Nanobody mutations against a MarR family regulator

A tyrosine on one of the target's helices is the most distinctive residue of this site, with both CDR2 and CDR3 of the starting nanobody gathered around it. The target is a MarR family DNA-binding transcriptional regulator from Alicyclobacillaceae, and the sequence shown may be a single domain of it. Every structure and binding effect described here is a computed prediction, and nothing has been measured.

Target sequence: MMHSAISEEQVRTFEEVLTKLSRVLQAHSPIKRFGLTPTQAYLLRHLYQEGKTKASDLARVADLSPGAVTQVCDELVKMQMVERKRSQEDRRVVFHEITNKGFEILSGLQQERCNIARQLLTELGSEDAEQFIRLMGRVVEFMEMQPIERKTRQTTDISS

Starting nanobody: QVQLVESGGGLVQAGGSLRLSCAASESISSFSAVGWFRQAPGPEREFVATIFLNYGKTYYRNSVKGRFTISRDNAKNTVYLQMNNMKPEDTAVYYCAASESRSAVHYSDYDYWGQGTQVTVSS

Residues are numbered sequentially along each chain, not by an antibody scheme. Each mutant is made from, and compared with, the working design, meaning the best one so far.

Mutant 1. Tyr55Asp, in CDR2, has a negative predicted effect. Binder Tyr55 hydrogen-bonds to the backbone of target Tyr48 and lies against target Glu50 and Gly51, whereas aspartate holds no lasting contact. The salt bridge from binder Arg102 to target Glu50 also goes, as does the packing of binder Lys57 against target Glu97. A short, acidic side chain probably fits poorly near these two glutamates. The starting sequence remains the working design.

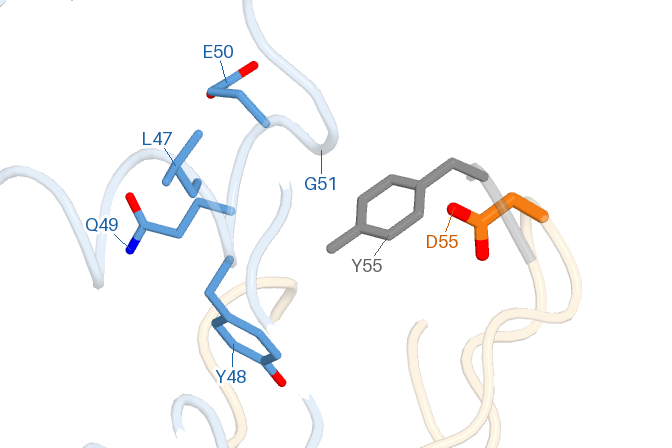
Tyr55Asp beside target Tyr48, Glu50 and Gly51, with the old side chain in gray, the new one in orange and target residues in blue. Here and below, any dashes link polar atoms that lie close in one sampled model; the description keeps to bonds found in a majority of the models.

Mutant 2. For Ser103Tyr + Ala104Phe + Val105His, all in CDR3, the predicted effect is strongly negative. In the working design, Ser103 hydrogen-bonds to target Gln49, the Ala104 backbone bonds to target Tyr48, and Val105 nestles among target Tyr48, Phe103, Leu106, Ser107 and Gln110. The mutant cannot be placed reliably on the target. Three rings may be too bulky for this close-fitting stretch, though no single mutation can be blamed. None is kept.

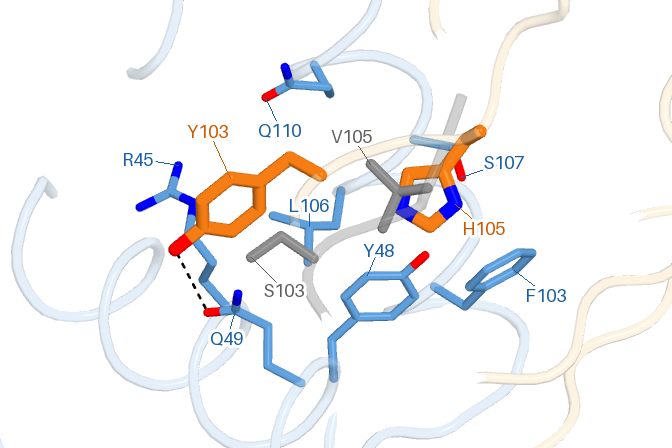
Val105His and Ser103Tyr with target Tyr48, Gln49, Phe103 and Ser107.

Mutant 3. Val105Thr has a positive predicted effect and enters the working design. Threonine has valine's branched shape and keeps the packing against target Tyr48, Phe103, Leu106 and Ser107, along with the backbone hydrogen bond to Ser107, but no longer touches target Gln110. Elsewhere, binder Tyr55 gains packing against target Tyr48, and framework Glu44 loses its salt bridge to target Arg118. A hydroxyl may suit this partly polar pocket, but it makes no new hydrogen bond to the target, and the contacts do not clearly explain the gain.

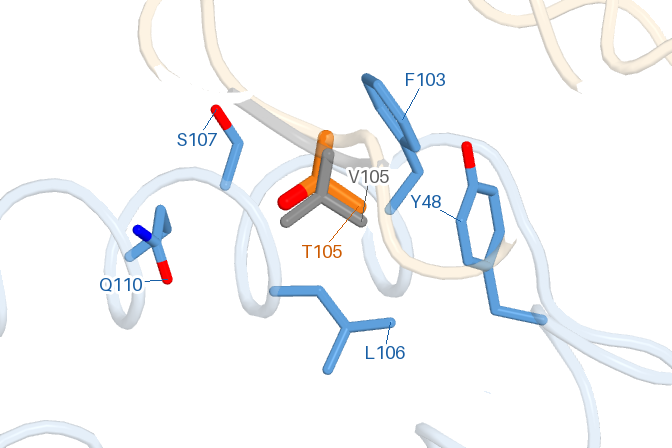
Val105Thr among target Tyr48, Phe103, Leu106, Ser107 and Gln110.

Mutant 4. The predicted effect of Phe52Asn + Tyr55Trp + His106Tyr is positive, and all three are carried forward. In CDR2, Asn52 still touches target Tyr48 and adds a hydrogen bond to its backbone. Trp55 keeps its own bond to that backbone and the contacts with target Glu50 and Gly51, while its larger ring trades packing against Tyr48 for target Glu97 and Ile98. In CDR3, Tyr106 gives up histidine's hydrogen bond to target Gln111 but covers target Gln110, Gln111 and Cys114. Binder Asp109 gains a hydrogen bond to target Gln110, and binder Thr50 slips away from target Phe103. Broader aromatic coverage and the added bonds plausibly help, but the three contributions cannot be separated.

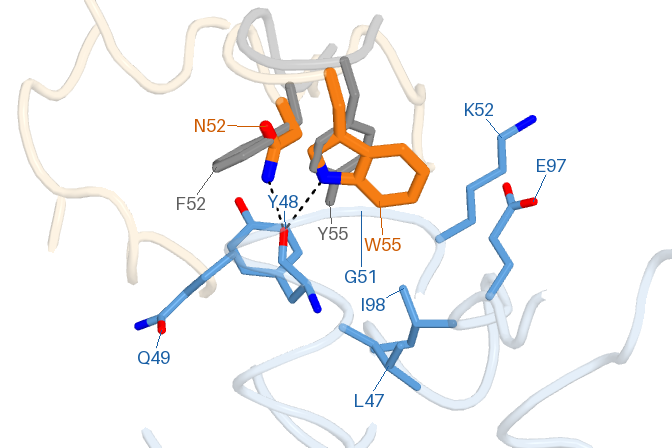
Tyr55Trp and Phe52Asn with target Tyr48, Gly51, Glu97 and Ile98.

Mutant 5. Arg102Lys, in CDR3, is predicted to be neutral. Arginine forms a salt bridge with target Glu50 and a hydrogen bond to the backbone of target Gln49. Lysine keeps the bridge and simply rests against Gln49, which suggests that either positive side chain can serve and that the backbone bond is dispensable. Arg102 stays.

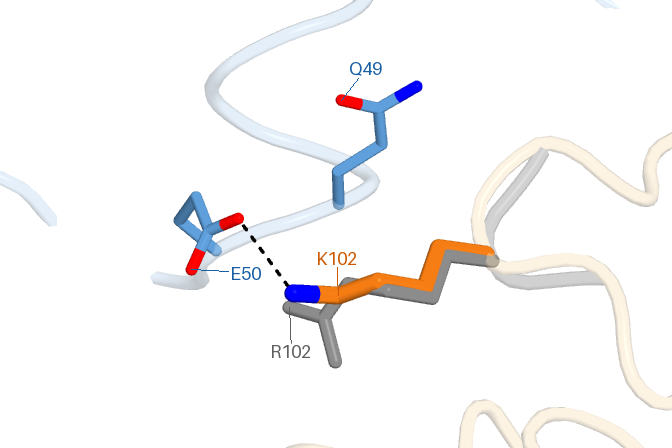
Arg102Lys next to target Gln49 and Glu50.

Mutant 6. With Thr105Ser, the predicted effect is negative. Serine retains the contacts with target Phe103, Leu106 and Ser107 but loses target Tyr48, and binder Ser103 drops its hydrogen bond to target Gln49. Valine and threonine both reach Tyr48, so the methyl group that serine lacks probably fills the pocket and steadies the loop. The working design keeps Thr105.

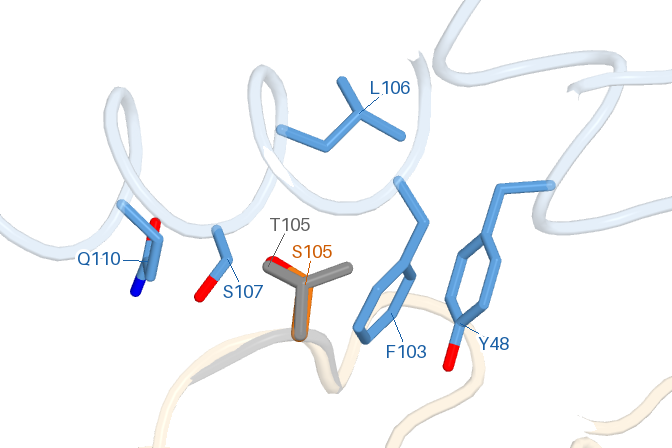
Thr105Ser among target Tyr48, Phe103, Leu106 and Ser107.

Mutant 7. Ser108Glu, in CDR3, leaves predicted binding about the same. Serine only grazes target Cys114, while glutamate lies against it and forms a salt bridge with target Arg118. The added contacts bring no clear benefit, perhaps because an exposed charge pair barely repays the cost of shedding water and fixing a flexible side chain. The mutation is not adopted.

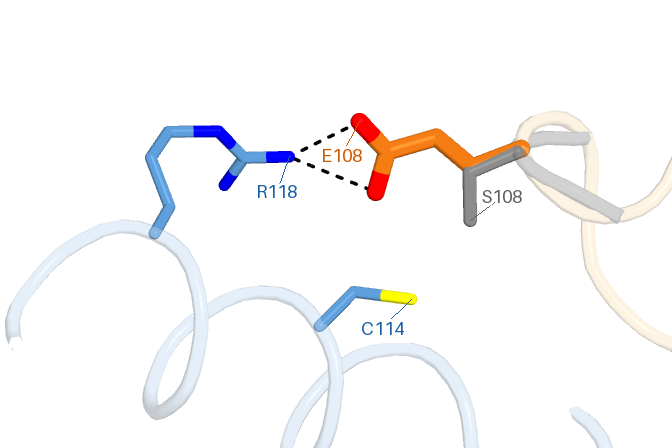
Ser108Glu near target Cys114 and Arg118.

Mutant 8. Tyr59Arg + Ser103Ala + Ser108Asp has a large negative predicted effect. In the working design, Tyr59 of CDR2 sits against a hydrophobic patch formed by target Tyr48, Ile98 and Phe103. The mutant puts a charge there, removes the hydroxyl that bonds to target Gln49, and places an acid near target Cys114. No dependable complex emerges. A charge on the hydrophobic patch is a plausible cause, but it is not tested alone, and the set is dropped.

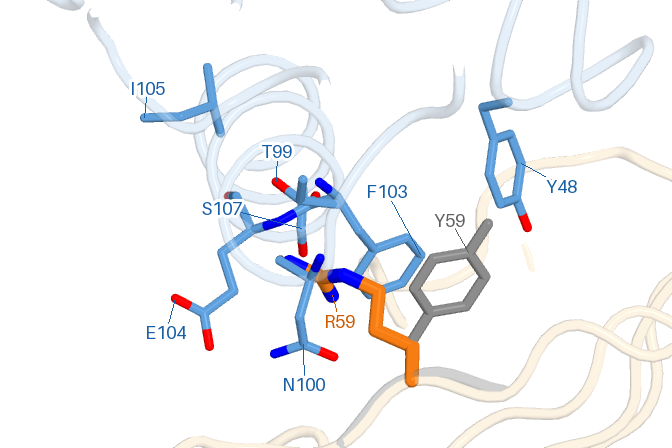
Tyr59Arg laid onto the earlier design's pose, near target Tyr48, Asn100 and Phe103.

Mutant 9. The prediction for Arg102Ile + Ser103Pro + Ala104Val is strongly negative. The original three residues hydrogen-bond to target Tyr48 and Gln49 and pair with the charge of target Glu50. Their replacements have nonpolar side chains, and proline also restricts the backbone. Lost polar contacts or a reshaped CDR3 could be responsible, but the mutant's position on the target is too uncertain to tell. The working design stands.

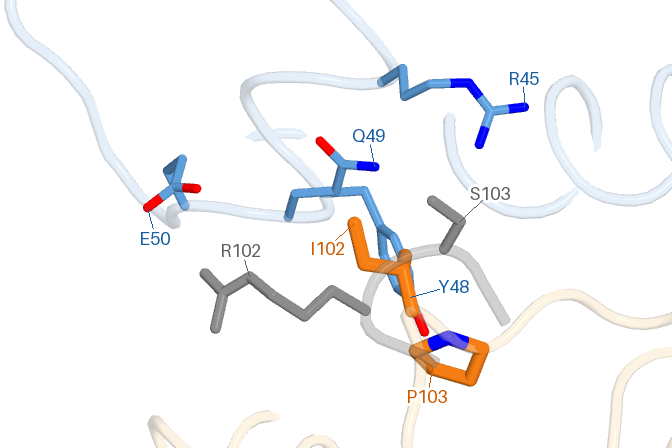
Arg102Ile and Ser103Pro overlaid on the earlier design's pose, with target Arg45, Tyr48, Gln49 and Glu50.

Mutant 10. Thr50Pro, at the start of CDR2, has a neutral predicted effect. Threonine hardly reaches target Phe103, whereas proline packs against it, and framework Phe47 picks up a contact with target Ser107. Binder Tyr59 and Thr105 already cover Phe103, so further contact may add little. Thr50 is retained.

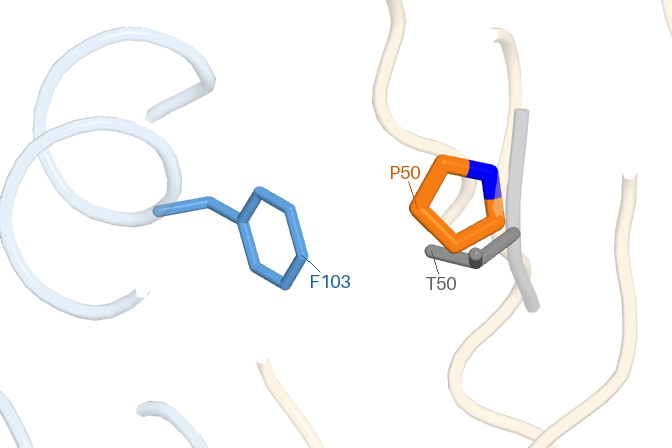
Thr50Pro beside target Phe103.

Mutant 11. For Tyr106Leu, the predicted effect is negative. The new leucine keeps target Gln110 and Gln111 but exchanges target Cys114 for Ser107. Over in CDR2, Asn52 loses its hold on target Tyr48, and Trp55 loses its hydrogen bond to that residue's backbone. New packing of binder Thr50 against target Phe103 and binder Arg102 against target Gln49 does not compensate. The longer tyrosine may help seat the whole nanobody, and it stays.

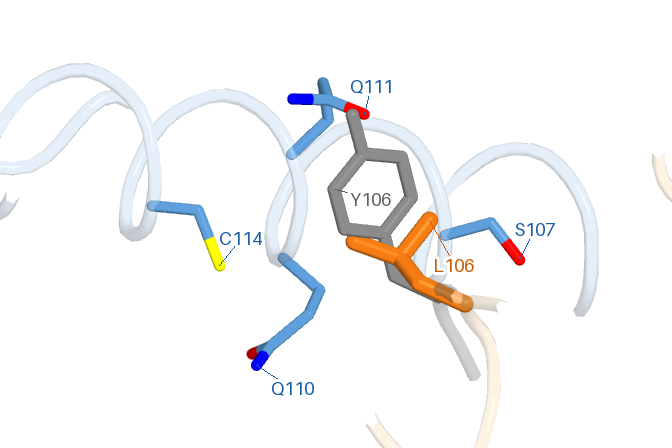
Tyr106Leu along target Ser107, Gln110, Gln111 and Cys114.

Mutant 12. Tyr59Leu + Arg102Tyr + Tyr106Trp comes out strongly negative in the prediction. Together these take the ring off the hydrophobic patch, remove the charge facing target Glu50, and enlarge the side chain lying along target Gln110, Gln111 and Cys114. With no trustworthy model of the bound mutant, the contacts cannot show which change matters. All three are discarded.

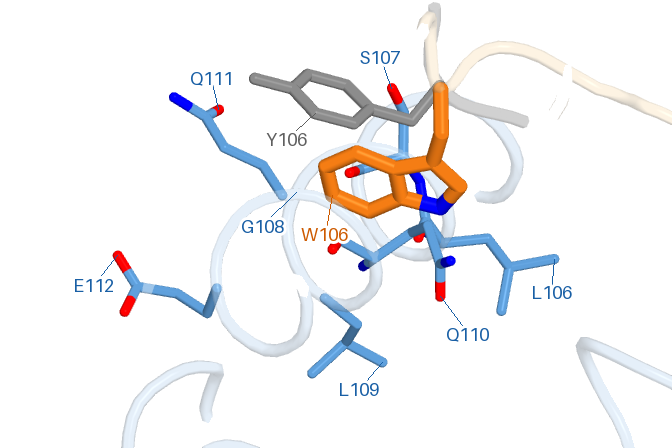
Tyr106Trp superimposed on the earlier design's pose, with target Ser107, Gln110 and Gln111.

Mutant 13. Thr50Leu + Tyr59Phe + Ser103Val makes little difference to predicted binding. Phe59 touches the same target residues as tyrosine, namely Tyr48, Ile98 and Phe103, suggesting that the ring matters more than its hydroxyl. Leu50 reaches target Phe103, and binder Val103 replaces the hydrogen bond to target Gln49 with packing against Gln49 and target Arg45. Binder Lys57 also comes near the like charge of target Lys85. Gains and losses may cancel, and the working design is unchanged.

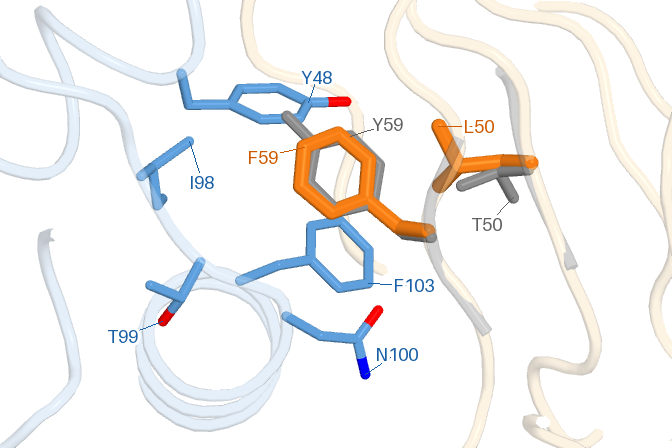
Tyr59Phe and Thr50Leu with target Tyr48, Ile98 and Phe103.

Mutant 14. The predicted effect of Tyr59Asn + Arg102Asn + Ser108Gly is large and negative. Asn59 touches only target Phe103, losing Tyr48 and Ile98. Asn102 rests against target Gln49 without arginine's hydrogen bond or its salt bridge to target Glu50, and Gly108 makes no stable contact. Binder Lys57 also loses its salt bridge to target Glu97, although binder Asn54 gains a bond to the backbone of target Gln49. Thinner hydrophobic packing and the lost charge pairs probably contribute together. Nothing is carried forward.

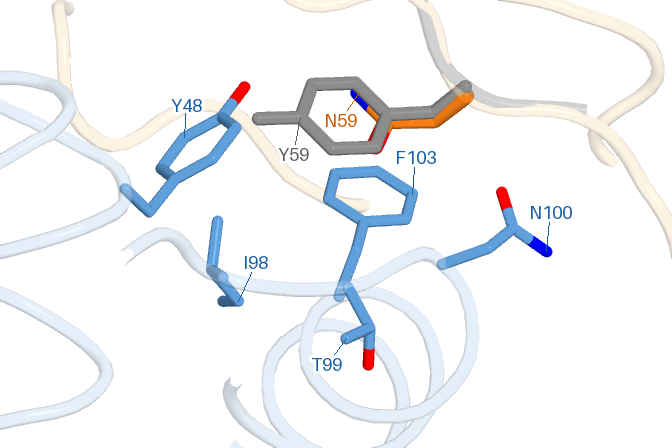
Tyr59Asn facing target Tyr48, Ile98 and Phe103.

Mutant 15. Ser108Leu has a positive predicted effect and joins the working design. Leucine settles against target Cys114, which serine scarcely reaches. Glutamate also touches this cysteine without a benefit, so the gain probably comes from covering it with a nonpolar side chain that has no charge to pull out of water.

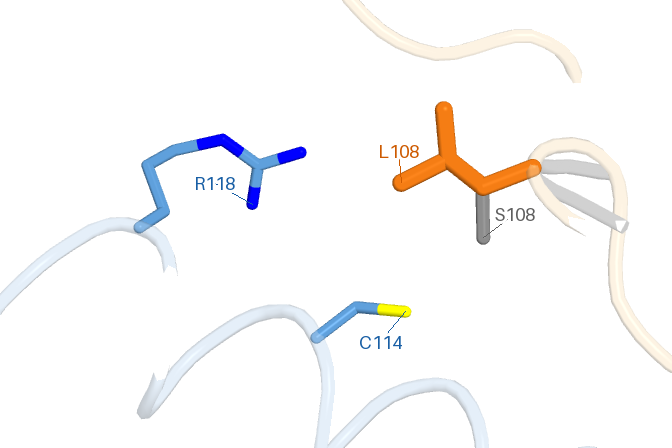
Ser108Leu near target Cys114 and Arg118.

The best design overall carries Phe52Asn + Tyr55Trp + Val105Thr + His106Tyr + Ser108Leu. Its predicted binding is far better than that of the starting nanobody, and its interface is modelled with confidence.

Final nanobody: QVQLVESGGGLVQAGGSLRLSCAASESISSFSAVGWFRQAPGPEREFVATINLNWGKTYYRNSVKGRFTISRDNAKNTVYLQMNNMKPEDTAVYYCAASESRSATYYLDYDYWGQGTQVTVSS

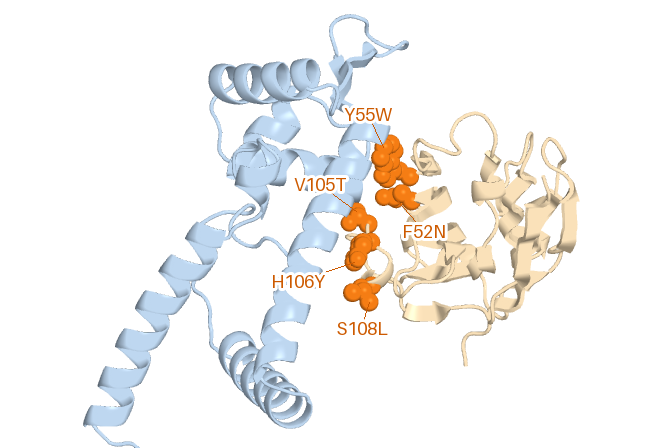
The whole final complex, with the target in pale blue, the binder in pale orange and the side chains that differ from the start as orange spheres.

The predictions favor a binder that surrounds target Tyr48 and the neighboring Ile98 and Phe103. That means an aromatic ring at binder position 59 and a small, branched residue at 105, where threonine does better than valine or serine. Along the target helix bearing Gln110, Gln111 and Cys114, they favor tyrosine over leucine at binder position 106, and nonpolar leucine at 108.

Around this center, the favored binder hydrogen-bonds to the target Tyr48 backbone through Asn52 and Trp55, which are supported only as a set with Tyr106. It also meets target Glu50 with arginine or lysine at 102, and target Glu97 with Lys57. Extra packing from binder position 50 and a salt bridge from 108 bring no clear predicted gain.

The predictions disfavor aspartate at binder position 55, and they most strongly disfavor combinations that remove the ring at 59 or rebuild three consecutive residues within 102 to 105 with bulky or nonpolar side chains.